**Side-Chain Substitutions at an Antibody–Thioredoxin Interface**

The target is a thioredoxin from Bacteroidota, and the binder is an antibody Fv, a paired VH and VL. The surface to be recognized poses a mixed chemical problem. Pro32, Met35, Pro38, Ile39, Ala91, Pro92 and Phe95 offer nonpolar area, which favors close-fitting hydrophobic side chains. Among them lie Thr90 and other polar or backbone groups that need hydrogen-bonding partners, and around them stand the charged residues Glu42, Lys93, Glu98 and Lys99.

Prefixes H: and L: mark binder residues in the heavy and light chains, and residues without a prefix belong to the target. Numbering runs sequentially along each chain and follows no antibody scheme. The structures and outcomes described here are computed by a structural model; they are plausible but have not been tested by experiment.

Target sequence: MALELTDSNFKEEILDFEGISVVDFWAVWCGPCKMIGPIIQEIGEKYDQVKVGKLDVDNNPETAIEYGIRSIPTVLFLKNGEVVDRHVGTAPKTFFFEKVDSLLNS

Starting binder: VH: EVKLLESGPGLVAPSESLSITCTISGFPFTEISVSWIRQPPGKGLEWLGVILADGRKFFNSLFKSRLSITRDNSKSQVFLEMDSLQTDDTAMYYCAKIDENWVPEYWGQGTSVTVSS VL: EIVMTQSPKFMSTSIGDRVNITCKATQNVLALVTWYQQKPGQSPQALIFLASNRLTGVPARFTGSGSGTDFTLTINNVKSEDLADYFCLQAYDLPLTFGSGTKLEIK

Structure prediction before any mutation:
Amino acid sequence: MALELTDSNFKEEILDFEGISVVDFWAVWCGPCKMIGPIIQEIGEKYDQVKVGKLDVDNNPETAIEYGIRSIPTVLFLKNGEVVDRHVGTAPKTFFFEKVDSLLNS
Amino acid sequence: EVKLLESGPGLVAPSESLSITCTISGFPFTEISVSWIRQPPGKGLEWLGVILADGRKFFNSLFKSRLSITRDNSKSQVFLEMDSLQTDDTAMYYCAKIDENWVPEYWGQGTSVTVSS
Amino acid sequence: EIVMTQSPKFMSTSIGDRVNITCKATQNVLALVTWYQQKPGQSPQALIFLASNRLTGVPARFTGSGSGTDFTLTINNVKSEDLADYFCLQAYDLPLTFGSGTKLEIK
């Protein structure tokens, strides 16, 4: 299951995590965001070593502003707490899985 | 007003290669991701592959061993190449700009390719 | 790959009728389905995205519904200009796959 991320736990759960993290930025009013959530959850189910989380930008504006989230859905990919890629919008599942595979092998 | 125009050879002999050029205007080319789709006569659409704005490529596995997709930012062009054509490769070939959800949104008019000896 | 089974393959209808065209996916594709119209001699044009959202300029008589594996395009009050082939597309996973198509003819 994707971890619920907030302005208060983002550092502990994501920034301090050694490894690959995938973070889904979303909001209740965002129709396409509902398509990304299940795909991000599948990443967490397939890759035991990858941390997956989601963050509601309306309830957690400090983190959204800090990472320059200007449209949703946006998916951030982090390695050892540093953003190494981002994707705006949806994409087919294979796109996300291959991105994660690439990051795990680098 | 994105416009896409395919240009191809029309007729190709069996076992030879196909090269199709997609010329794009009306949008910043460096921001465009392009998909290739074909439609055999009287049949449905087949997705061939995509080249993203950043140059990454994804192919339909049925065609992957025979396909090459490349882009030239200086010419605002995307290229499809397919090797070892057979008669069942006869189709209308389309290039299309995809949206941020990878859905083809703006299609070219298509170019007809006939594979015949 | 995800197979999109479309029915009917052919339909002959009268102006003013209501038409239902269905697509069934071999696995859950969420709502990542787009419906296309292809008029004779033309390239496809999108009508509905994310299963139920009309694109700008698409008449209200076109509606989309469904999620998961079962999707429907409904054309209310069919008009003569609706003579076309109709296709669904799933964009949940690669390869992107289109339905086999429905040819709509007007009596």

In the starting model, H:Leu52, H:Arg56, H:Phe58 and H:Trp102 meet Phe95, H:Asn101 hydrogen-bonds to Thr90, and the light chain covers Met35 and its neighbors. Each variant below is compared with the working design, the best found up to that point.

**Variant 1.** The complex between thioredoxin and the L:Tyr92Asn, L:Leu96Tyr variant is predicted to bind far less tightly than the working design, which stays unchanged. In CDR-L3, L:Tyr92 lies against Ile39 and Lys93, hydrogen-bonds to Glu42, and pairs backbone to backbone with Lys93. L:Leu96 only grazes Pro92. The model does not place either new side chain reliably, so no replacement contacts can be read. A plausible inference is that asparagine, small and polar, cannot replace the tyrosine ring over Ile39, though the two substitutions are not separated.

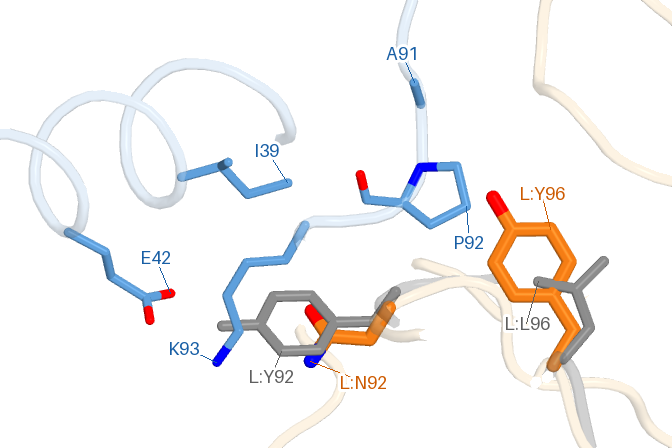
L:Tyr92Asn and L:Leu96Tyr laid onto the earlier design's pose, near Ile39, Glu42, Ala91, Pro92 and Lys93, with old side chains gray, new ones orange and target residues blue. The close-ups each come from a single predicted structure, whose polar contacts are dashed; some don't hold up in repeat predictions, and the text doesn't count them.

**Variant 2.** Model output for H:Glu100Lys with L:Ala31Gly: improved predicted binding to the target. Both substitutions enter the working design. In CDR-H3, H:Glu100 touches only Gly89, whereas H:Lys100 reaches Val88 as well and hydrogen-bonds to Ser71. In CDR-L1, glycine reduces the contact at position 31 with Met35 to a marginal one, while neighboring L:Leu30 gains Ile39. The longer, basic side chain at H:100 probably suits this strand edge better than glutamate, but the gain belongs to the pair.

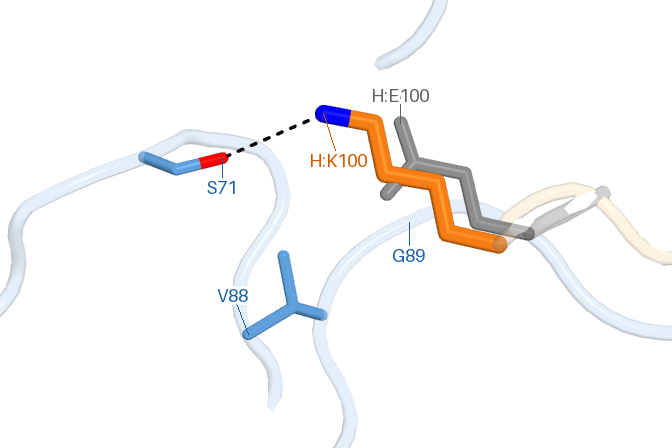
H:Glu100Lys beside Ser71, Val88 and Gly89.

**Variant 3.** When H:Arg56Tyr and L:Leu32Ile are introduced into the working design, predicted binding to the target holds about steady, and neither is carried forward. H:Arg56, in CDR-H2, forms a salt bridge with Asp85 and covers part of Phe95, but sits near the like charge of Lys99. H:Tyr56 gives these up for a hydrogen bond to Glu98. In CDR-L1, L:Ile32 keeps Met35 and loses Thr90. Elsewhere, H:Phe58 gains Thr94 and L:Leu50 gains Met35, while H:Lys100 loses Gly89. The inference is that these gains and losses roughly cancel.

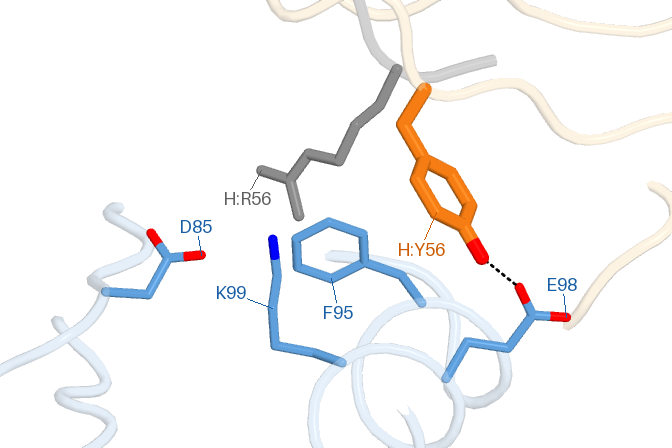
H:Arg56Tyr beside Asp85, Phe95, Glu98 and Lys99.

**Variant 4.** The complex between thioredoxin and the L:Leu30Val, L:Leu32Val variant is predicted to bind less tightly than the working design, which is retained. L:Leu30 touches Met35, Pro38 and Ile39; L:Val30 keeps only Pro38. L:Leu32 touches Met35 and Thr90; L:Val32 keeps only Met35. Valine is shorter than leucine, which probably explains the lost reach. Contacts also disappear in the heavy chain: H:Leu52 with Phe95, H:Arg56 with Asp85, and H:Lys100 with Val88.

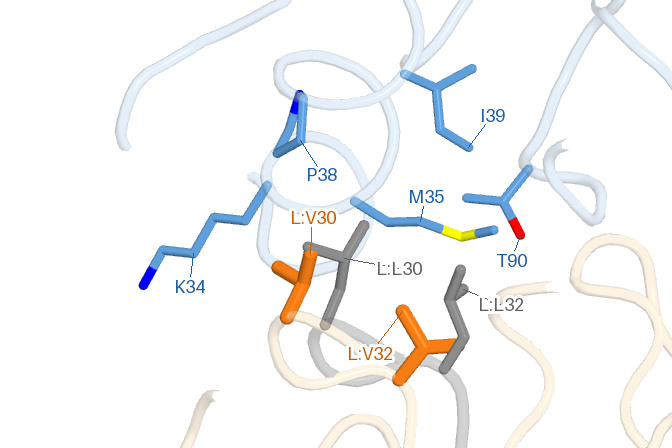
L:Leu30Val and L:Leu32Val beside Lys34, Met35, Pro38, Ile39 and Thr90.

**Variant 5.** Model output for H:Asn101Tyr with L:Leu94His: severely impaired predicted binding to the target. The working design stands. H:Asn101, in CDR-H3, is closely matched to Thr90, hydrogen-bonding to it through both side chain and backbone. L:Leu94, in CDR-L3, lies against Pro92 and Thr94. Neither replacement settles into a dependable position in the model. Tyrosine is much bulkier than asparagine and may not fit where the smaller residue did, but the contribution of histidine cannot be excluded.

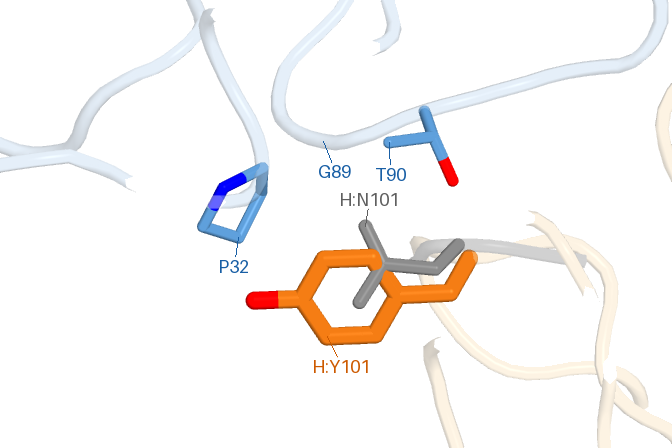
H:Asn101Tyr beside Pro32, Gly89 and Thr90.

**Variant 6.** When H:Arg56Leu and H:Lys100Arg are introduced into the working design, predicted binding to the target improves, and both are adopted. H:Leu56 makes no lasting contact with the target, so the salt bridge to Asp85 and the contact with Phe95 are gone, along with the like charge near Lys99. H:Arg100 preserves the hydrogen bond to Ser71 and the contacts with Val88 and Gly89, and the binder's backbone at this position now hydrogen-bonds to His87. H:Phe58 also gains Thr94. The firmer hold at H:100 may outweigh what position 56 gives up, although the pair is not resolved.

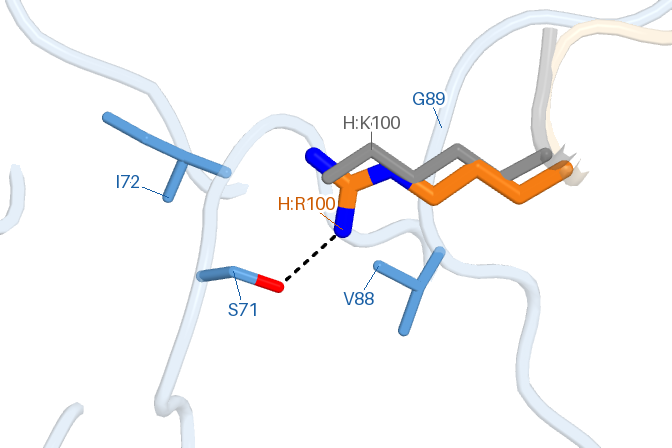
H:Lys100Arg beside Ser71, Ile72, Val88 and Gly89.

**Variant 7.** The complex between thioredoxin and the H:Leu52Gly, L:Leu32Lys variant is predicted to bind far less tightly than the working design, which is kept. H:Leu52 covers Phe95; glycine, having no side chain, leaves that contact empty. L:Lys32 retains Met35 and Thr90 and adds hydrogen bonds to Thr90 and to the backbone of Ala91, yet L:Leu30 loses Ile39. The likely lesson is that new polar contacts do not make up for lost nonpolar cover, though lysine itself may add to the harm.

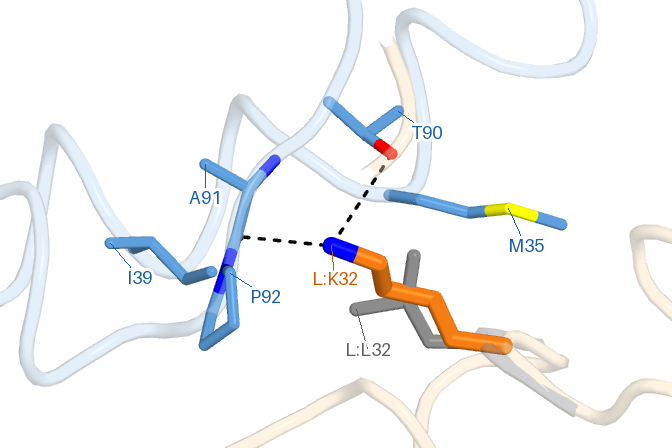
L:Leu32Lys beside Met35, Ile39, Thr90, Ala91 and Pro92.

**Variant 8.** Model output for H:Phe58Thr with H:Trp102Leu: severely impaired predicted binding to the target. The working design does not change. H:Phe58 spans Thr94, Phe95 and Glu98, while H:Thr58 offers only a hydrogen bond to Glu98. H:Leu102 still reaches Ala91, Pro92 and Phe95, and adds His87. H:Arg100 loses Val88. Two aromatic side chains are removed from around Phe95 at once, and the loss of their broad nonpolar surface is the probable cause.

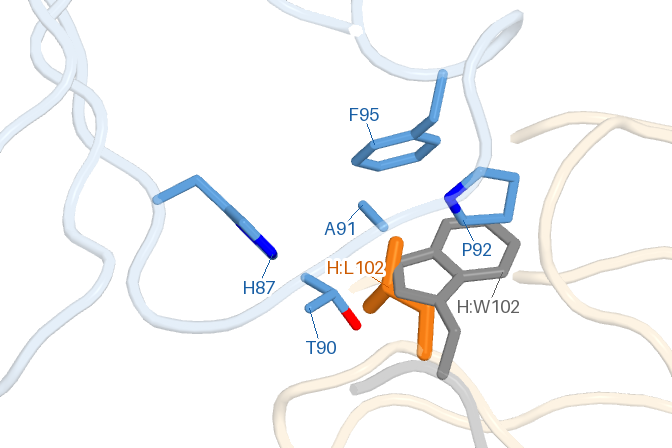
H:Trp102Leu beside His87, Thr90, Ala91, Pro92 and Phe95.

**Variant 9.** When H:Arg100Lys and L:Leu32Glu are introduced into the working design, predicted binding to the target declines sharply, and neither is kept. H:Lys100 now holds only Gly89, without the links to Ser71, His87 and Val88. L:Glu32 keeps Met35 but loses Thr90, and L:Leu30 loses Ile39. Since lysine at H:100 served in an earlier working design, the glutamate is a reasonable suspect: a charged group is poorly suited to the nonpolar surroundings of Met35. The variant does not prove it.

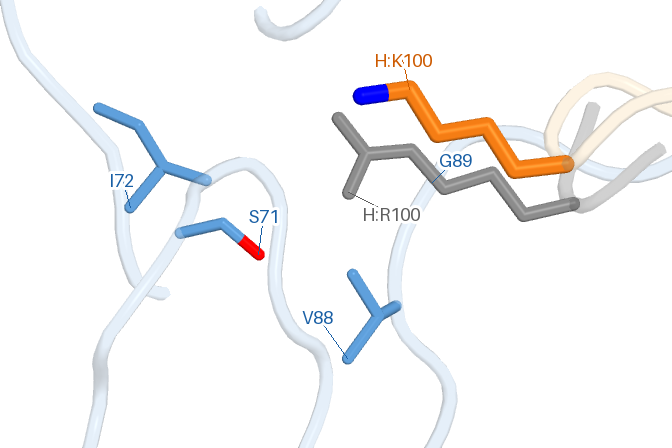
H:Arg100Lys beside Ser71, Ile72, Val88 and Gly89.

**Variant 10.** The complex between thioredoxin and the H:Trp102Met, L:Leu32Phe variant is predicted to bind far less tightly than the working design, which remains in place. H:Met102 touches the same three residues as tryptophan, namely Ala91, Pro92 and Phe95, and L:Phe32 even adds Ile39. Against this, H:Arg100 loses its hydrogen bond to Ser71 and L:Leu30 loses Ile39. These changes do not fully account for so large a drop; methionine's lack of an aromatic surface may contribute.

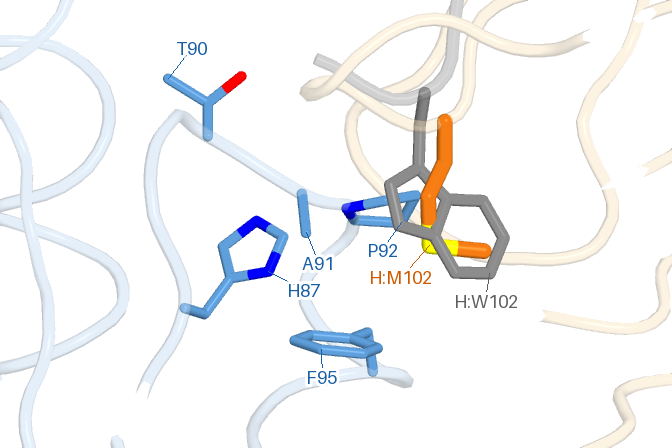
H:Trp102Met beside His87, Thr90, Ala91, Pro92 and Phe95.

**Variant 11.** Model output for L:Leu30Val with L:Leu32Phe: impaired predicted binding to the target. The working design is unaltered. L:Val30 keeps Met35 and Pro38 but gives up Ile39, which L:Phe32 picks up while retaining Met35 and Thr90. H:Phe58 loses Thr94. Ile39 is therefore still covered, but from a different position, and the contacts alone do not clearly explain the decline. The larger ring at L:32 may crowd its neighbors.

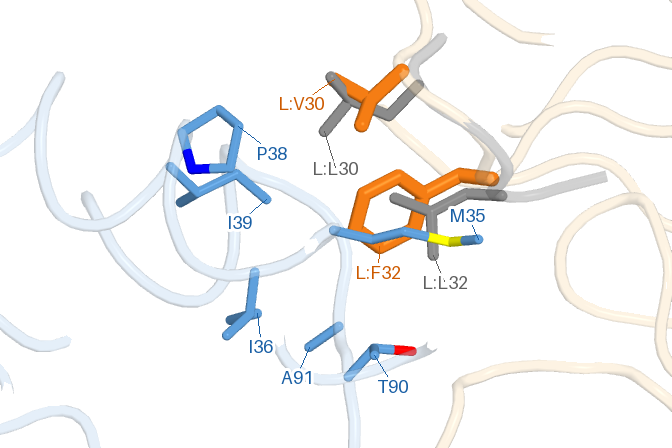
L:Leu32Phe and L:Leu30Val beside Met35, Ile36, Pro38, Ile39, Thr90 and Ala91.

**Variant 12.** When H:Asn101Gln and L:Leu30Tyr are introduced into the working design, predicted binding to the target declines, and both are set aside. H:Gln101 still touches Thr90 but makes neither of asparagine's hydrogen bonds, to the residue's side chain or to its backbone. L:Tyr30 keeps Met35 and Pro38 and loses Ile39. H:Arg100 also loses Ser71, His87 and Gly89. Glutamine carries the same amide on a longer chain, so the extra length probably spoils the match.

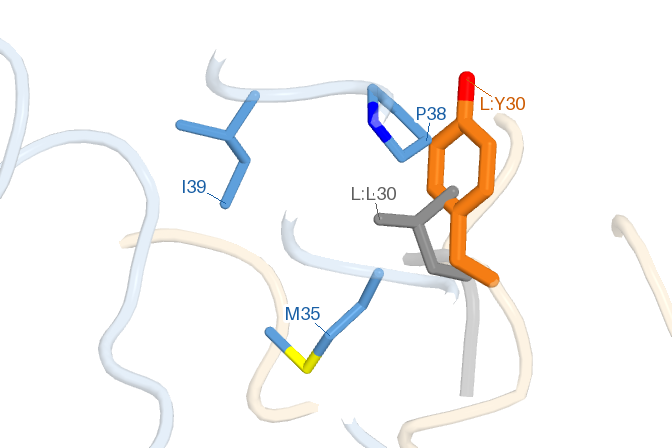
L:Leu30Tyr beside Met35, Pro38 and Ile39.

**Variant 13.** The complex between thioredoxin and the H:Arg100Asp, L:Leu30Asn variant is predicted to bind far less tightly than the working design, which carries on as before. H:Asp100 has only a marginal contact with Thr90, and everything arginine held is lost: Ser71, His87, Val88 and Gly89. L:Asn30 hydrogen-bonds to the backbone of Met35 and still touches that residue, but abandons Pro38 and Ile39. Aspartate is short and of opposite charge to arginine, which likely accounts for the lost contacts at H:100.

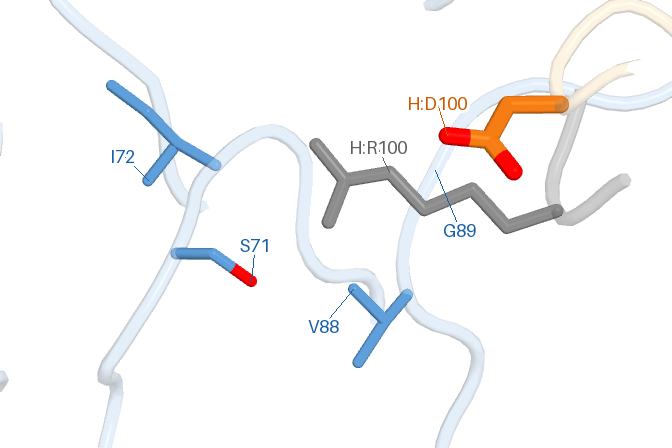
H:Arg100Asp beside Ser71, Ile72, Val88 and Gly89.

**Variant 14.** Model output for L:Ala91Leu with L:Asp93Glu: improved predicted binding to the target. Both join the working design. L:Leu91, like the alanine before it, makes only marginal contact with Ala91 and Pro92. L:Asp93 touches Lys93 and hydrogen-bonds to Thr94; L:Glu93 exchanges these for a salt bridge with Lys93. L:Leu50 gains Thr90, and the backbone of L:Leu94 hydrogen-bonds to Thr94, while H:Phe58 loses Thr94 and H:Arg100 loses Gly89. Pairing opposite charges at Lys93 is a sensible explanation, but the pair shares the credit.

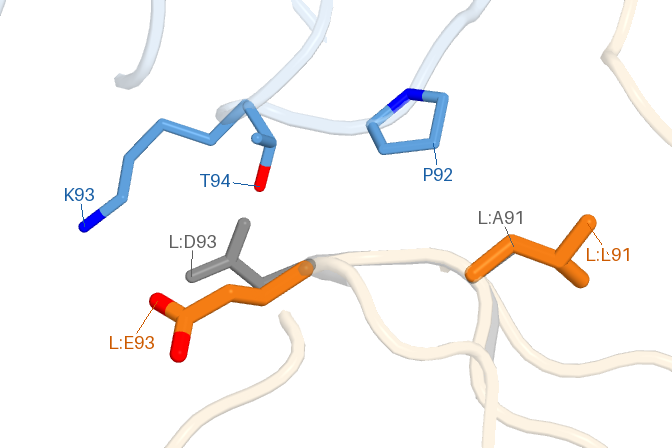
L:Asp93Glu and L:Ala91Leu beside Pro92, Lys93 and Thr94.

**Variant 15.** When H:Trp102Val and L:Leu91Phe are introduced into the working design, predicted binding to the target declines sharply, and neither is retained. H:Val102 keeps Pro92 and Phe95 but loses Ala91. L:Phe91 remains marginal, grazing Thr90, Ala91 and Pro92. The salt bridge between H:Asp54 and Lys99 disappears, as does the contact of L:Leu32 with Thr90. Valine is far smaller than tryptophan, so lost nonpolar cover is the likeliest cause.

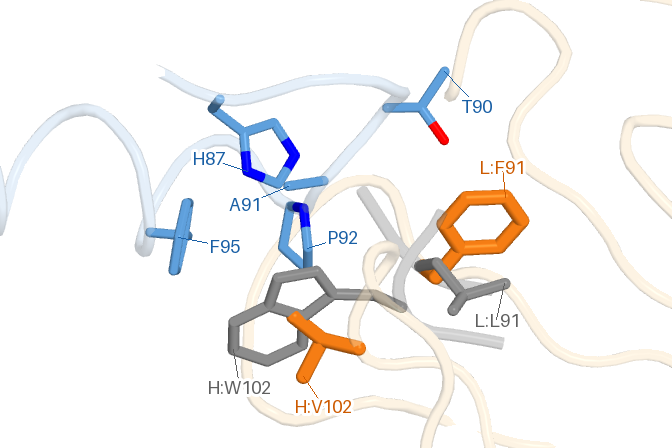
H:Trp102Val and L:Leu91Phe beside His87, Thr90, Ala91, Pro92 and Phe95.

**Variant 16.** The complex between thioredoxin and the H:Arg100Glu, L:Gly31Thr variant is predicted to bind less tightly than the working design, which is again kept. H:Glu100, the residue of the starting binder, loses the hydrogen bonds to Ser71 and His87 and only grazes the 87–90 stretch. L:Thr31 gains a fuller contact with Met35, but L:Leu30 and L:Tyr92 both lose Ile39, and L:Leu50 loses Thr90. Glutamate lacks arginine's positive charge and length, which probably weakens this corner.

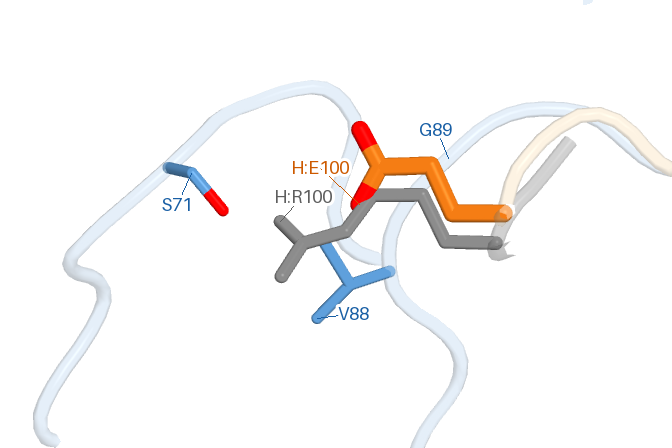
H:Arg100Glu beside Ser71, Val88 and Gly89.

The best design overall is the one reached at Variant 14. It differs from the starting binder by H:Arg56Leu, H:Glu100Arg, L:Ala31Gly, L:Ala91Leu and L:Asp93Glu, and is predicted to bind far more tightly.

Final binder: VH: EVKLLESGPGLVAPSESLSITCTISGFPFTEISVSWIRQPPGKGLEWLGVILADGLKFFNSLFKSRLSITRDNSKSQVFLEMDSLQTDDTAMYYCAKIDRNWVPEYWGQGTSVTVSS VL: EIVMTQSPKFMSTSIGDRVNITCKATQNVLGLVTWYQQKPGQSPQALIFLASNRLTGVPARFTGSGSGTDFTLTINNVKSEDLADYFCLQLYELPLTFGSGTKLEIK

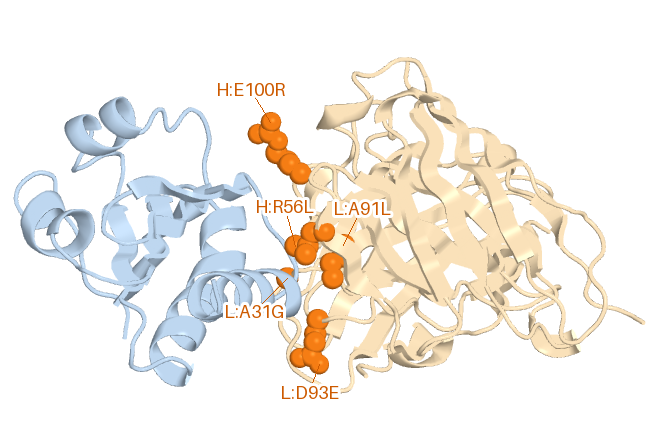
The whole final complex, with the target in pale blue, the binder in pale orange, and the side chains that differ from the start as orange spheres.

**What this target wants from a binder**

The predictions favor a broad nonpolar surface around Phe95 and Pro92. H:Trp102 is the clearest case: leucine, methionine and valine each accompany a large predicted loss, even where most contacts survive, though always beside a second substitution. H:Leu52 and H:Phe58 serve the same region, and their replacement by glycine and threonine also coincides with large losses.

Around Met35, Pro38 and Ile39, leucine is favored at L:30 over valine, tyrosine and asparagine. At L:32, leucine is favored over valine, phenylalanine, lysine and glutamate, while isoleucine appears in a variant that merely holds level. L:Tyr92 also covers Ile39, and its one tested replacement fares badly.

Polar groups need exact partners. Asparagine at H:101 suits Thr90 better than tyrosine or glutamine. At H:100, a long basic side chain is favored, with arginine in the best design and both acids in weaker variants. L:Glu93 suits Lys93, and H:Asp54 pairs with Lys99, though position 54 is never varied. H:56 seems tolerant, since leucine there touches nothing lasting.

What to avoid, then, is trimming the nonpolar core, placing charge at L:32, or putting an acid at H:100. Because every variant changes two residues, these preferences remain inferences, best tested one substitution at a time.